# Helical minibinder variants against an HTH arsR-type domain-containing protein

Target, HTH arsR-type domain-containing protein (Planctomycetota): MRLTTGKLDLLPDEAFESAAECLKVMAHPVRLKMVNILMQGEFAVHEIAEACQTNPNQACEHLRLLKGHGLLNSERRGRTVYYRVASPQLPGLIQCIQKNCEM

Starting minibinder, the first baseline: SQEADDEMVAIFNLQAVLFLFRMIKEALGGVSDEILDKLAGVFDKIFEDFSKRELRMHKRVGERMLKKGGYEPKEEKLIRKMIKVAERRLQ

Folding the sequences together gives this model.
Amino acid sequence: MRLTTGKLDLLPDEAFESAAECLKVMAHPVRLKMVNILMQGEFAVHEIAEACQTNPNQACEHLRLLKGHGLLNSERRGRTVYYRVASPQLPGLIQCIQKNCEM
Amino acid sequence: SQEADDEMVAIFNLQAVLFLFRMIKEALGGVSDEILDKLAGVFDKIFEDFSKRELRMHKRVGERMLKKGGYEPKEEKLIRKMIKVAERRLQ
């Protein structure tokens, strides 16, 4: 039974393990580039692949992995699939990283 | 290059775990030493499949952040804990 105080229940060991897995998924040179691009808008798979200098099959694999962990959403528009940032925390995290990396 | 990629990943991991620290601090009004240990555990989990090259880069980035400063005392303690996790795995 979880405590009704709420905030202590937000920090079970499983939450830290889940955070570690999510960060491991994001912590890849190509996937970080993709997330940075998607902070600027919605893009088709081929546009992301070109910007990241990777082939479309590898790009699709990376994007599906990020989507599978809830970091991105996708939408089919005709014959093309577009991706966008889904996680509400991702914009804040990436902006924080961009600020501190420029220091 | 490989070094630039390694550095980008190290900066991301350090800043991401510091972001978690700040979210917890906002939600709870502070971060206990127990929570700092759990955050250090996030680094340990991230590091479990790292090469020595990757571990050395994370240590280097952590040391650079401490030298530059601008972090509150418990953030510095967390960065130092990350460095110790990396050092232990480098042995």
């Amino acid at each position: 039974m979880r405590l009704t105080t709420g905030k202590l229940d937000l920090l079970p060991d499983e939450a830290f393990e889940s955070a570690a897995e999510c960060l491991k998924v994001m912590a890849h040179p190509v996937r970080l580039k993709m997330v940075n691009i998607l902070m600027q808008g919605e893009f088709a798979v081929h546009e992301i692949a070109e910007a990241c200098q990777t082939n479309p099959n590898q790009a699709c694999e990376h994007l599906r992995l990020l989507k599978g962990h809830g970091l991105l959403n996708s939408e089919r528009r005709g014959r093309t699939v577009y991706y966008r940032v889904a996680s509400p925390q991702l914009p804040g995290l990436i902006q924080c990283i961009q600020k501190n990396c420029e220091m | 290059s490989q070094e630039a990629d390694d550095e980008m990943v190290a900066i991301f991991n350090l800043q991401a775990v510091l972001f978690l620290f700040r979210m917890i601090k906002e939600a709870l009004g502070g971060v206990s030493d127990e929570i700092l240990d759990k955050l250090a555990g996030v680094f340990d989990k991230i590091f479990e499949d790292f090469s020595k090259r990757e571990l050395r880069m994370h240590k280097r980035v952590g040391e650079r952040m401490l030298k530059k400063g601008g972090y509150e005392p418990k953030e510095e303690k967390l960065i130092r804990k990350m460095i110790k996790v990396a050092e232990r795995r480098l042995q």

All structures, contacts and effects of sequence changes below were computed with a prediction model; none was measured.

## L39V and K68F

Leu39, on the binder's second helix, rested against the target's Phe16. Lys68, on the third helix, had no lasting contact with the target. The first variant shortened one side chain and made the other aromatic. It came out behind the starting design in the prediction, so neither swap was kept. Val39 only grazed Phe16, probably because it is smaller than leucine, while Phe68 still found nothing on the target. The pair does not show which swap cost more.

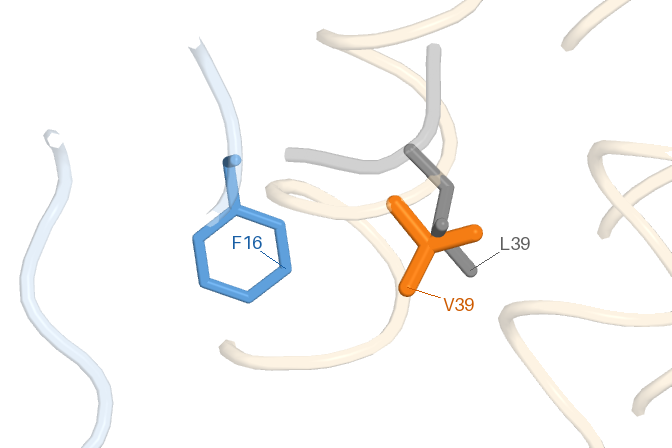
L39V beside the target's Phe16, with the old side chain in gray, the new one in orange and the target in blue. The close-ups each come from a single predicted structure, whose polar contacts are dashed; a bond that most other predictions lack is treated as absent in the text.

## F12L and E48D

Phe12, on helix 1, sat among the target's Leu23, Met26, Ala27, Leu32 and Ile97. Glu48, on helix 2, formed a salt bridge with the target's Lys24. Leucine replaced the first and the shorter acid aspartate the second. The variant scored far below the baseline, which stayed unchanged. The model did not place the new side chains reliably, so their contacts cannot be read. Leucine's lack of an aromatic ring may have mattered, but E48D changed alongside it.

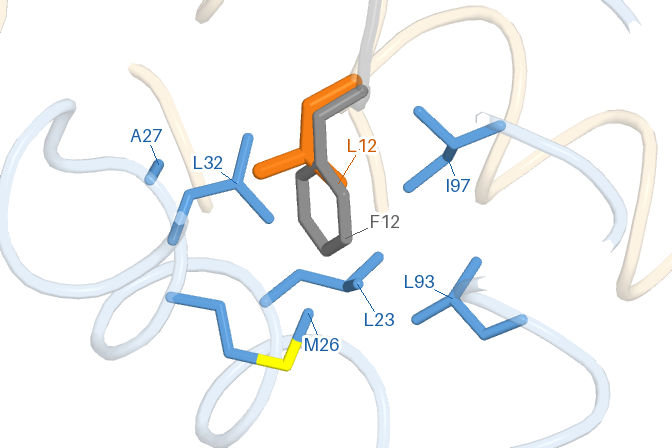
F12L near the target's Leu23, Met26, Ala27, Leu32, Leu93 and Ile97.

## D5L and I11F

Both positions are on helix 1. Asp5 lay against the target's Pro29, and Ile11 touched Cys101 near the target's C-terminal end. The variant put leucine at 5 and phenylalanine at 11, and it underperformed the baseline in silico. Neither swap was carried forward. Leu5 kept Pro29, and Phe11 reached Ile97, Asn100, Cys101 and Met103, but the binder's Gln15 lost its contact with Ile97. The bulkier Phe11 may have crowded Gln15; more contacts did not mean a better prediction.

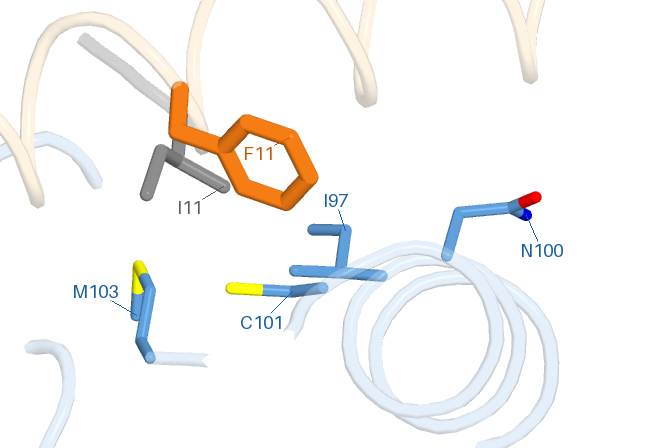
I11F near the target's Ile97, Asn100, Cys101 and Met103.

## N13S and L28Q

Asn13 lightly touched the target's Leu23 and Ala27, and Leu28, further along helix 1, brushed Lys7. Serine and glutamine took their places. This variant outperformed the baseline in silico, and both swaps were carried forward. Ser13 kept only a slight touch on Ala27, while Gln28 made light contact with Leu8, Leu10 and Leu11. Elsewhere, the binder's Asp5 gained a salt bridge with the target's Lys33, and Met8 also met that lysine. The opposite charges of Asp5 and Lys33 may have helped, though the separate effects of the swaps are unknown.

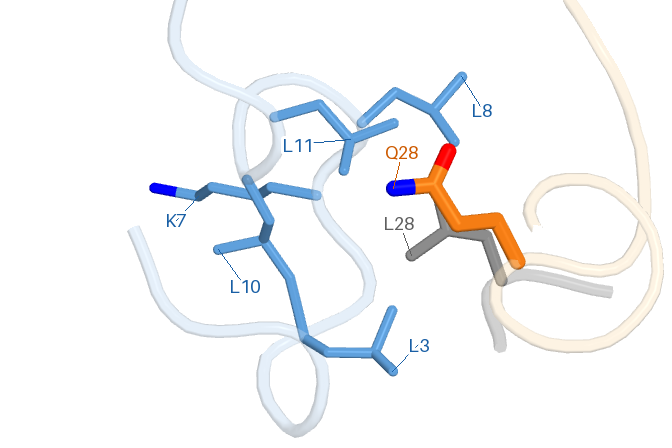
L28Q near the target's Leu3, Lys7, Leu8, Leu10 and Leu11.

## Q28N and E34K

The baseline's new Gln28 grazed Leu8, Leu10 and Leu11, while Glu34, on helix 2, had no steady partner on the target. Asparagine replaced the glutamine and lysine the glutamate. The variant scored level with the baseline, which was retained. The Asn28 side chain hydrogen-bonded to the backbone of the target's Lys7 and rested on Leu8, and the binder's Ser32 gained a hydrogen bond to Asp9. Lys34 remained without a contact. The contacts do not explain why these new bonds brought no predicted gain.

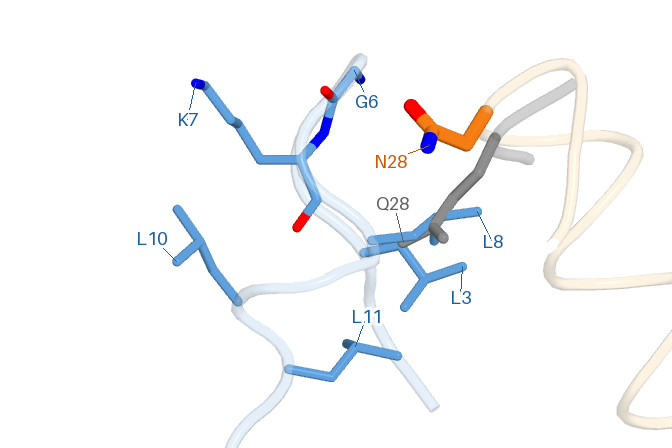
Q28N near the target's Leu3, Gly6, Lys7, Leu8, Leu10 and Leu11.

## A16V and K45D

Ala16, on helix 1, met the target's Leu23. Lys45, on helix 2, lay on Ala20 and formed a salt bridge with Glu21. The variant enlarged the first side chain and reversed the charge of the second. It was computed to be strongly unfavorable, and the baseline stood. Val16 still met Leu23 and Asp45 still met Ala20, but the salt bridge was gone and the binder's Phe19 no longer touched Gly92. A negative aspartate cannot pair with Glu21, a likely part of the loss, although A16V may have contributed.

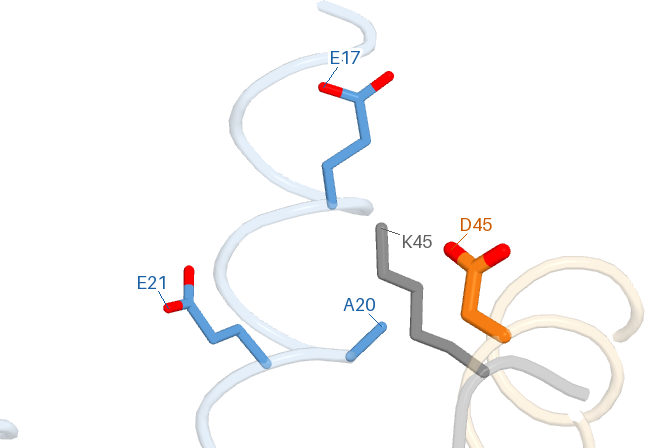
K45D near the target's Glu17, Ala20 and Glu21.

## F19Y and M23Q

Phe19 covered the target's Gly92, Leu93 and Cys96 from helix 1. One turn on, Met23 had no lasting contact in the current baseline. Tyrosine and glutamine replaced them. The variant came out ahead in the prediction, and both swaps joined the baseline. Tyr19 held the same three target residues, and Gln23 gained no steady contact. Tyrosine keeps the aromatic ring, which fits the preserved contacts, but they do not explain the improvement or divide the credit.

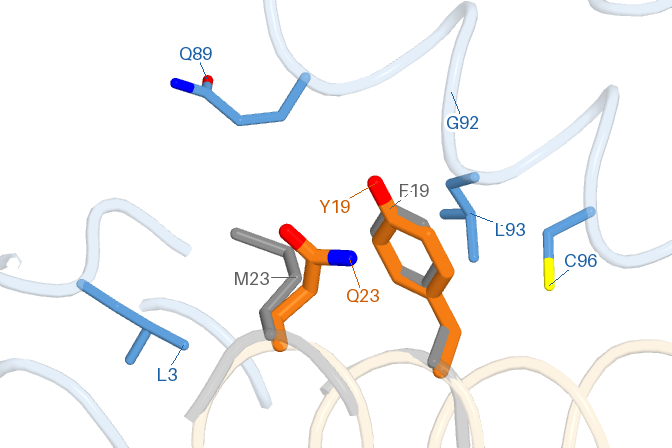
F19Y and M23Q near the target's Leu3, Gln89, Gly92, Leu93 and Cys96.

## F12L and K45V

Phe12 still filled the space among Leu23, Met26, Ala27, Leu32 and Ile97, and Lys45 lay on the target's Ala20. Here leucine at 12 was paired with valine at 45. The variant scored far below the baseline and was not adopted. Leu12 lost Leu23 but held the other four residues; Val45 touched Ala20 and Lys24. Among the binder's other residues, Val42 lost Phe16 and Ile46 lost Lys24, while Glu48 came near the like-charged Glu21. Losing the ring at 12 and the positive charge at 45 could each have hurt.

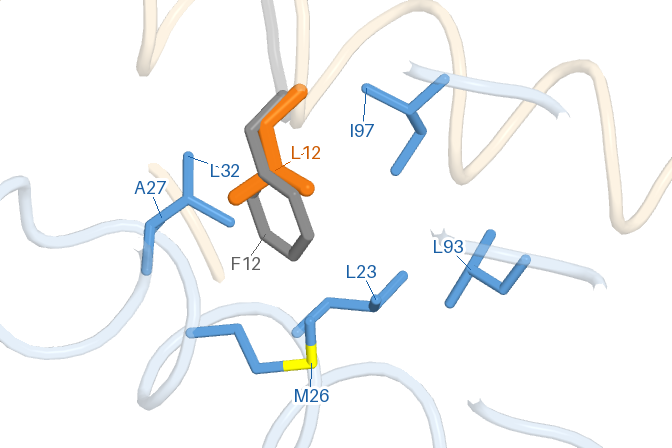
F12L, from the variant with K45V, near the target's Leu23, Met26, Ala27, Leu32, Leu93 and Ile97.

## I24R and E48Q

Ile24, near the end of helix 1, touched the target's Leu11 and Phe16, and Glu48 paired with Lys24. Arginine replaced the isoleucine and neutral glutamine the glutamate. In the prediction, the variant was about even with the baseline, which did not change. Arg24 formed a salt bridge with the target's Asp13, and Gln48 kept a hydrogen bond to Lys24. The binder's Lys45 also regained its salt bridge with Glu21, but Val42 lost Phe16. New polar contacts may have offset the lost hydrophobic ones.

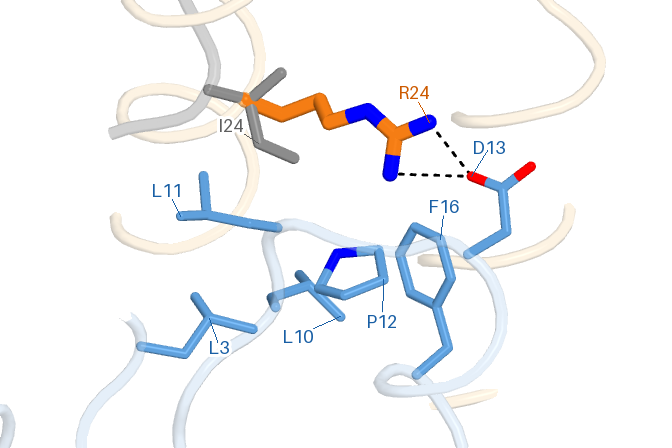
I24R near the target's Leu3, Leu10, Leu11, Pro12, Asp13 and Phe16.

## I11K and F12L

These neighbors on helix 1 faced different target residues: Ile11 met Cys101, and Phe12 met the group from Leu23 to Ile97. Lysine and leucine replaced them. The variant underperformed by a wide margin in silico, leaving the baseline in place. The Lys11 side chain hydrogen-bonded to the backbone of Cys101 and still touched that residue. Leu12 kept Met26, Leu32 and Ile97 but lost Leu23 and Ala27. The smaller, non-aromatic side chain at 12 is a plausible cause, though I11K was not tested alone.

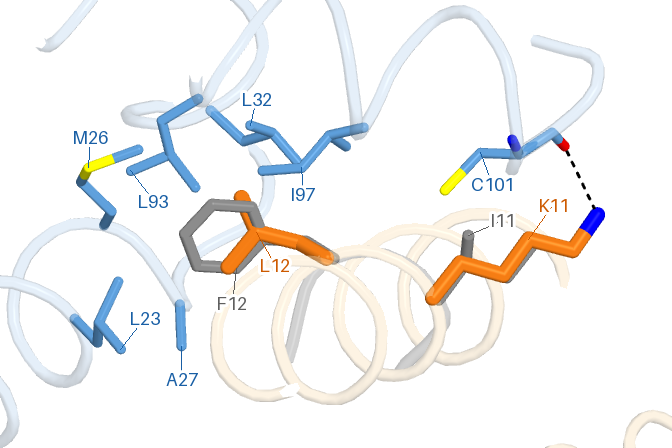
F12L and I11K near the target's Leu23, Met26, Ala27, Leu32, Leu93, Ile97 and Cys101.

## I11T and I24M

Ile11 rested on the target's Cys101, and Ile24 on Leu11 and Phe16. The variant placed threonine at 11 and methionine at 24. It scored about the same as the baseline, and neither swap was kept. Thr11 made only a faint contact with Cys101, while Met24 kept Phe16 but lost Leu11. The binder's Val42 also lost Phe16. Lys45 met Glu21 and formed a salt bridge with it, though it also came near the like-charged Lys24. That added charge pairing may have balanced the thinner contacts.

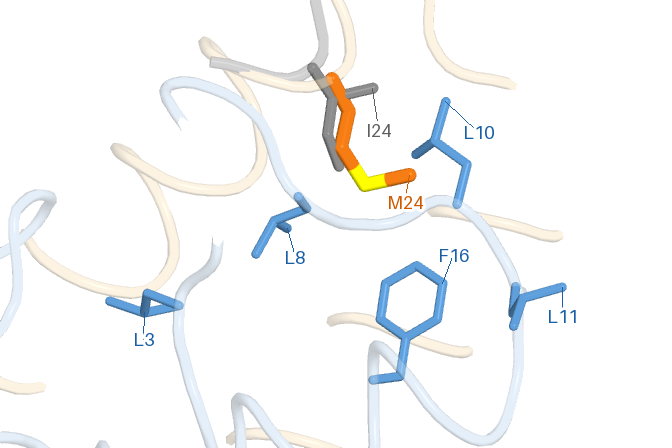
I24M near the target's Leu3, Leu8, Leu10, Leu11 and Phe16.

## Q23A and V42A

Gln23 had no lasting contact with the target, whereas Val42, on helix 2, lay against Phe16 and Ala20. Both became alanine. The variant came out behind the baseline in the prediction and was set aside. Ala23 still had no partner, and Ala42 kept Ala20 but lost Phe16. Alanine's smaller side chain probably accounts for the lost contact, but the pairing leaves Q23A's share open.

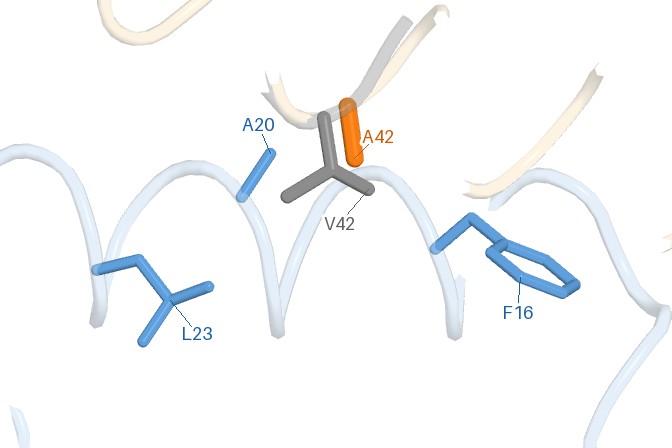
V42A near the target's Phe16, Ala20 and Leu23.

## K38V and V42A

Lys38, on helix 2, joined two kinds of contact: a salt bridge with the target's Asp13 and packing against Phe16. Val42 touched Phe16 and Ala20. Valine replaced the lysine, and alanine again replaced the valine. This variant was computed to be far less favorable than the baseline, which remained. Val38 held Phe16 without the salt bridge, and Ala42 made only a slight contact with Ala20. The binder's Phe12 also lost Leu23. Valine has no charge to pair with Asp13, a likely part of the drop.

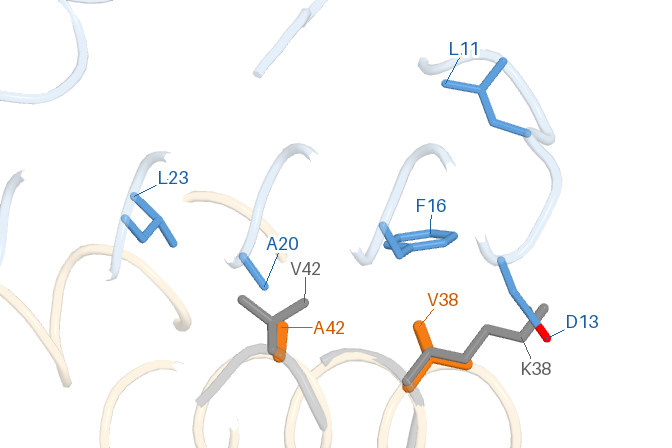
K38V and V42A near the target's Leu11, Asp13, Phe16, Ala20 and Leu23.

## F12A and A16Y

Phe12 made its five hydrophobic contacts, and Ala16 met Leu23 one turn along helix 1. This variant moved bulk from one position to the other, with alanine at 12 and tyrosine at 16. It scored below the baseline and was not carried forward. Ala12 reached only Leu32 and Ile97, while Tyr16 touched Cys22 and Leu23. The binder's Tyr19 lost Leu93 and Cys96, and Glu48 lost its salt bridge with Lys24. Tyrosine at 16 apparently did not make up for the bulk lost at 12.

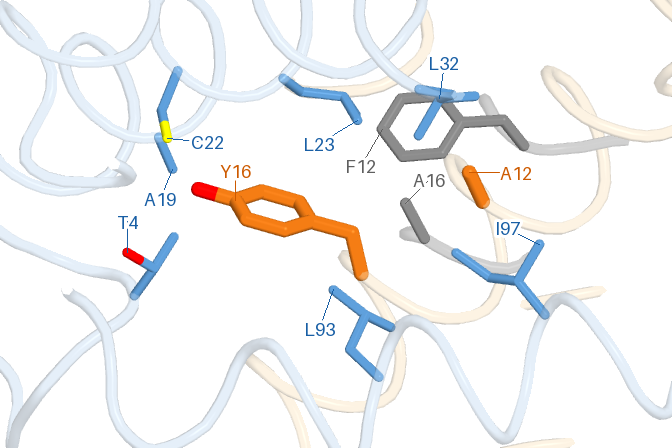
F12A and A16Y near the target's Thr4, Ala19, Cys22, Leu23, Leu32, Leu93 and Ile97.

## F12R and K38R

Phe12 was in its hydrophobic surroundings, and Lys38 was paired with Asp13 and resting on Phe16. Arginine replaced both. The variant fell far behind the baseline in the prediction, so the baseline stayed. Arg12 kept only Leu32, whereas Arg38 preserved both the salt bridge and the Phe16 contact. The binder's Ile11, Gln15 and Val42 each lost a target contact. A charged side chain suits the hydrophobic surroundings of position 12 poorly, which is the likelier problem, though K38R cannot be cleared.

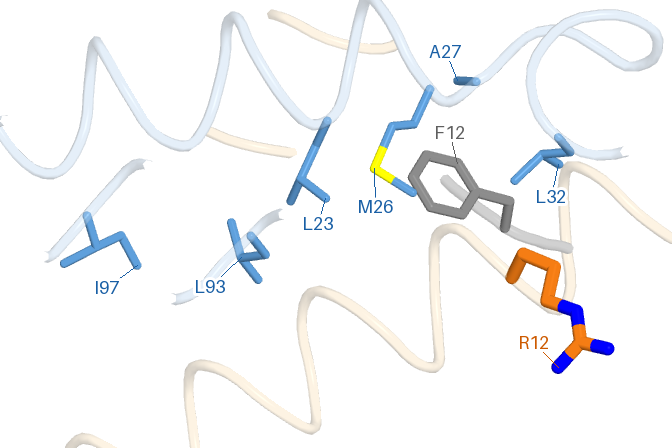
F12R near the target's Leu23, Met26, Ala27, Leu32, Leu93 and Ile97.

## F12L and K45Y

Phe12 held its usual five target residues, and Lys45 lay on Ala20. Leucine at 12 was now combined with tyrosine at 45. The variant was computed to be strongly unfavorable and left the baseline as it was. Leu12 lost only Leu23. Tyr45 touched Ala20, Glu21 and Lys24, with a hydrogen bond to Glu21 and another from its own backbone to Lys24, while the binder's Val42 lost Phe16. The extra contacts at 45 did not rescue the variant; the missing ring at 12 may be one reason.

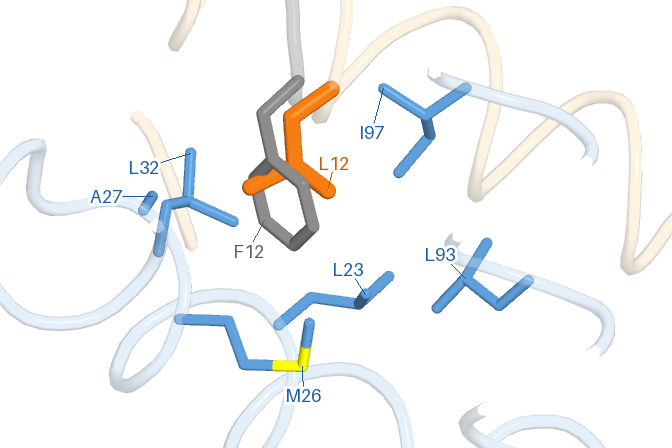
F12L, from the variant with K45Y, near the target's Leu23, Met26, Ala27, Leu32, Leu93 and Ile97.

## F21H and F47V

Phe21, on helix 1, and Phe47, on helix 2, both lacked steady contact with the target. Histidine and valine replaced them. The variant outperformed the baseline in silico, and both swaps were carried forward. Neither new residue touched the target. Nearby, the binder's Leu20 gained Leu23 and Glu48 lay closer against Lys24, though Lys45 came near that like-charged lysine. The contacts do not show how the swaps produced the gain, or which one mattered.

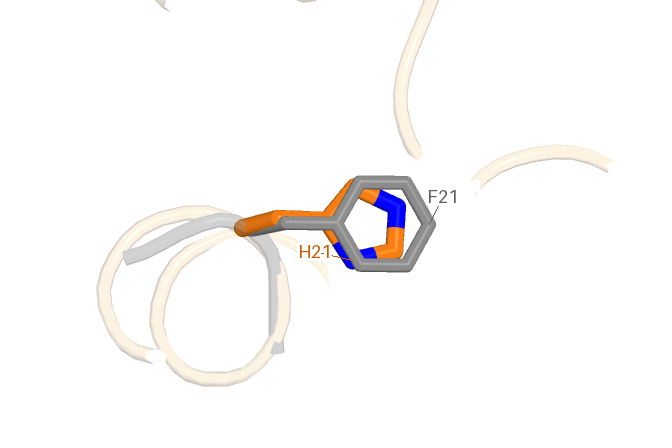
F21H, with no target residue close enough to be drawn.

## The resulting design

The overall best was this last variant, carrying N13S, L28Q, F19Y, M23Q, F21H and F47V. It scored far above the starting design, with a confidently predicted interface.

Final sequence: SQEADDEMVAIFSLQAVLYLHRQIKEAQGGVSDEILDKLAGVFDKIVEDFSKRELRMHKRVGERMLKKGGYEPKEEKLIRKMIKVAERRLQ

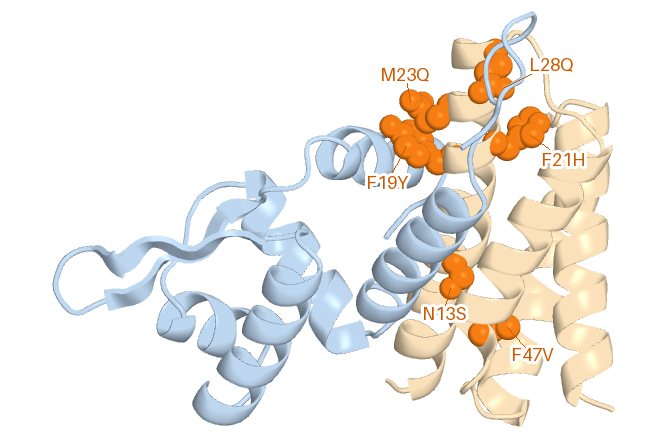
The whole final complex, with the target in pale blue, the binder in pale orange and the side chains that differ from the start as orange spheres.

## What this target wants from a binder

The predictions favor a large aromatic side chain at position 12, facing the target's Leu23, Met26, Ala27, Leu32 and Ile97. Leucine, alanine and arginine there all came out behind, though always alongside another swap. At 19, an aromatic residue covers Gly92, Leu93 and Cys96; tyrosine was part of a favorable pair.

On helix 2, the predictions favor lysine at 38, near Asp13 and Phe16, and at 45, near Ala20 and Glu21. Every replacement tried at either position fell far behind, but never alone. Valine at 42 is favored over alanine, and leucine at 39 may be preferable to valine. An acid at 48 can pair with Lys24, but glutamine was tolerated in a neutral pair.

Positions 11 and 24 look more forgiving: threonine at 11 and arginine or methionine at 24 appeared in variants that held level. Small or charged residues at 12 and an acid at 45 are best avoided. Added contacts alone are a poor guide, and residues that do not touch the target still deserve testing, since the swaps at 21 and 47 together improved the prediction.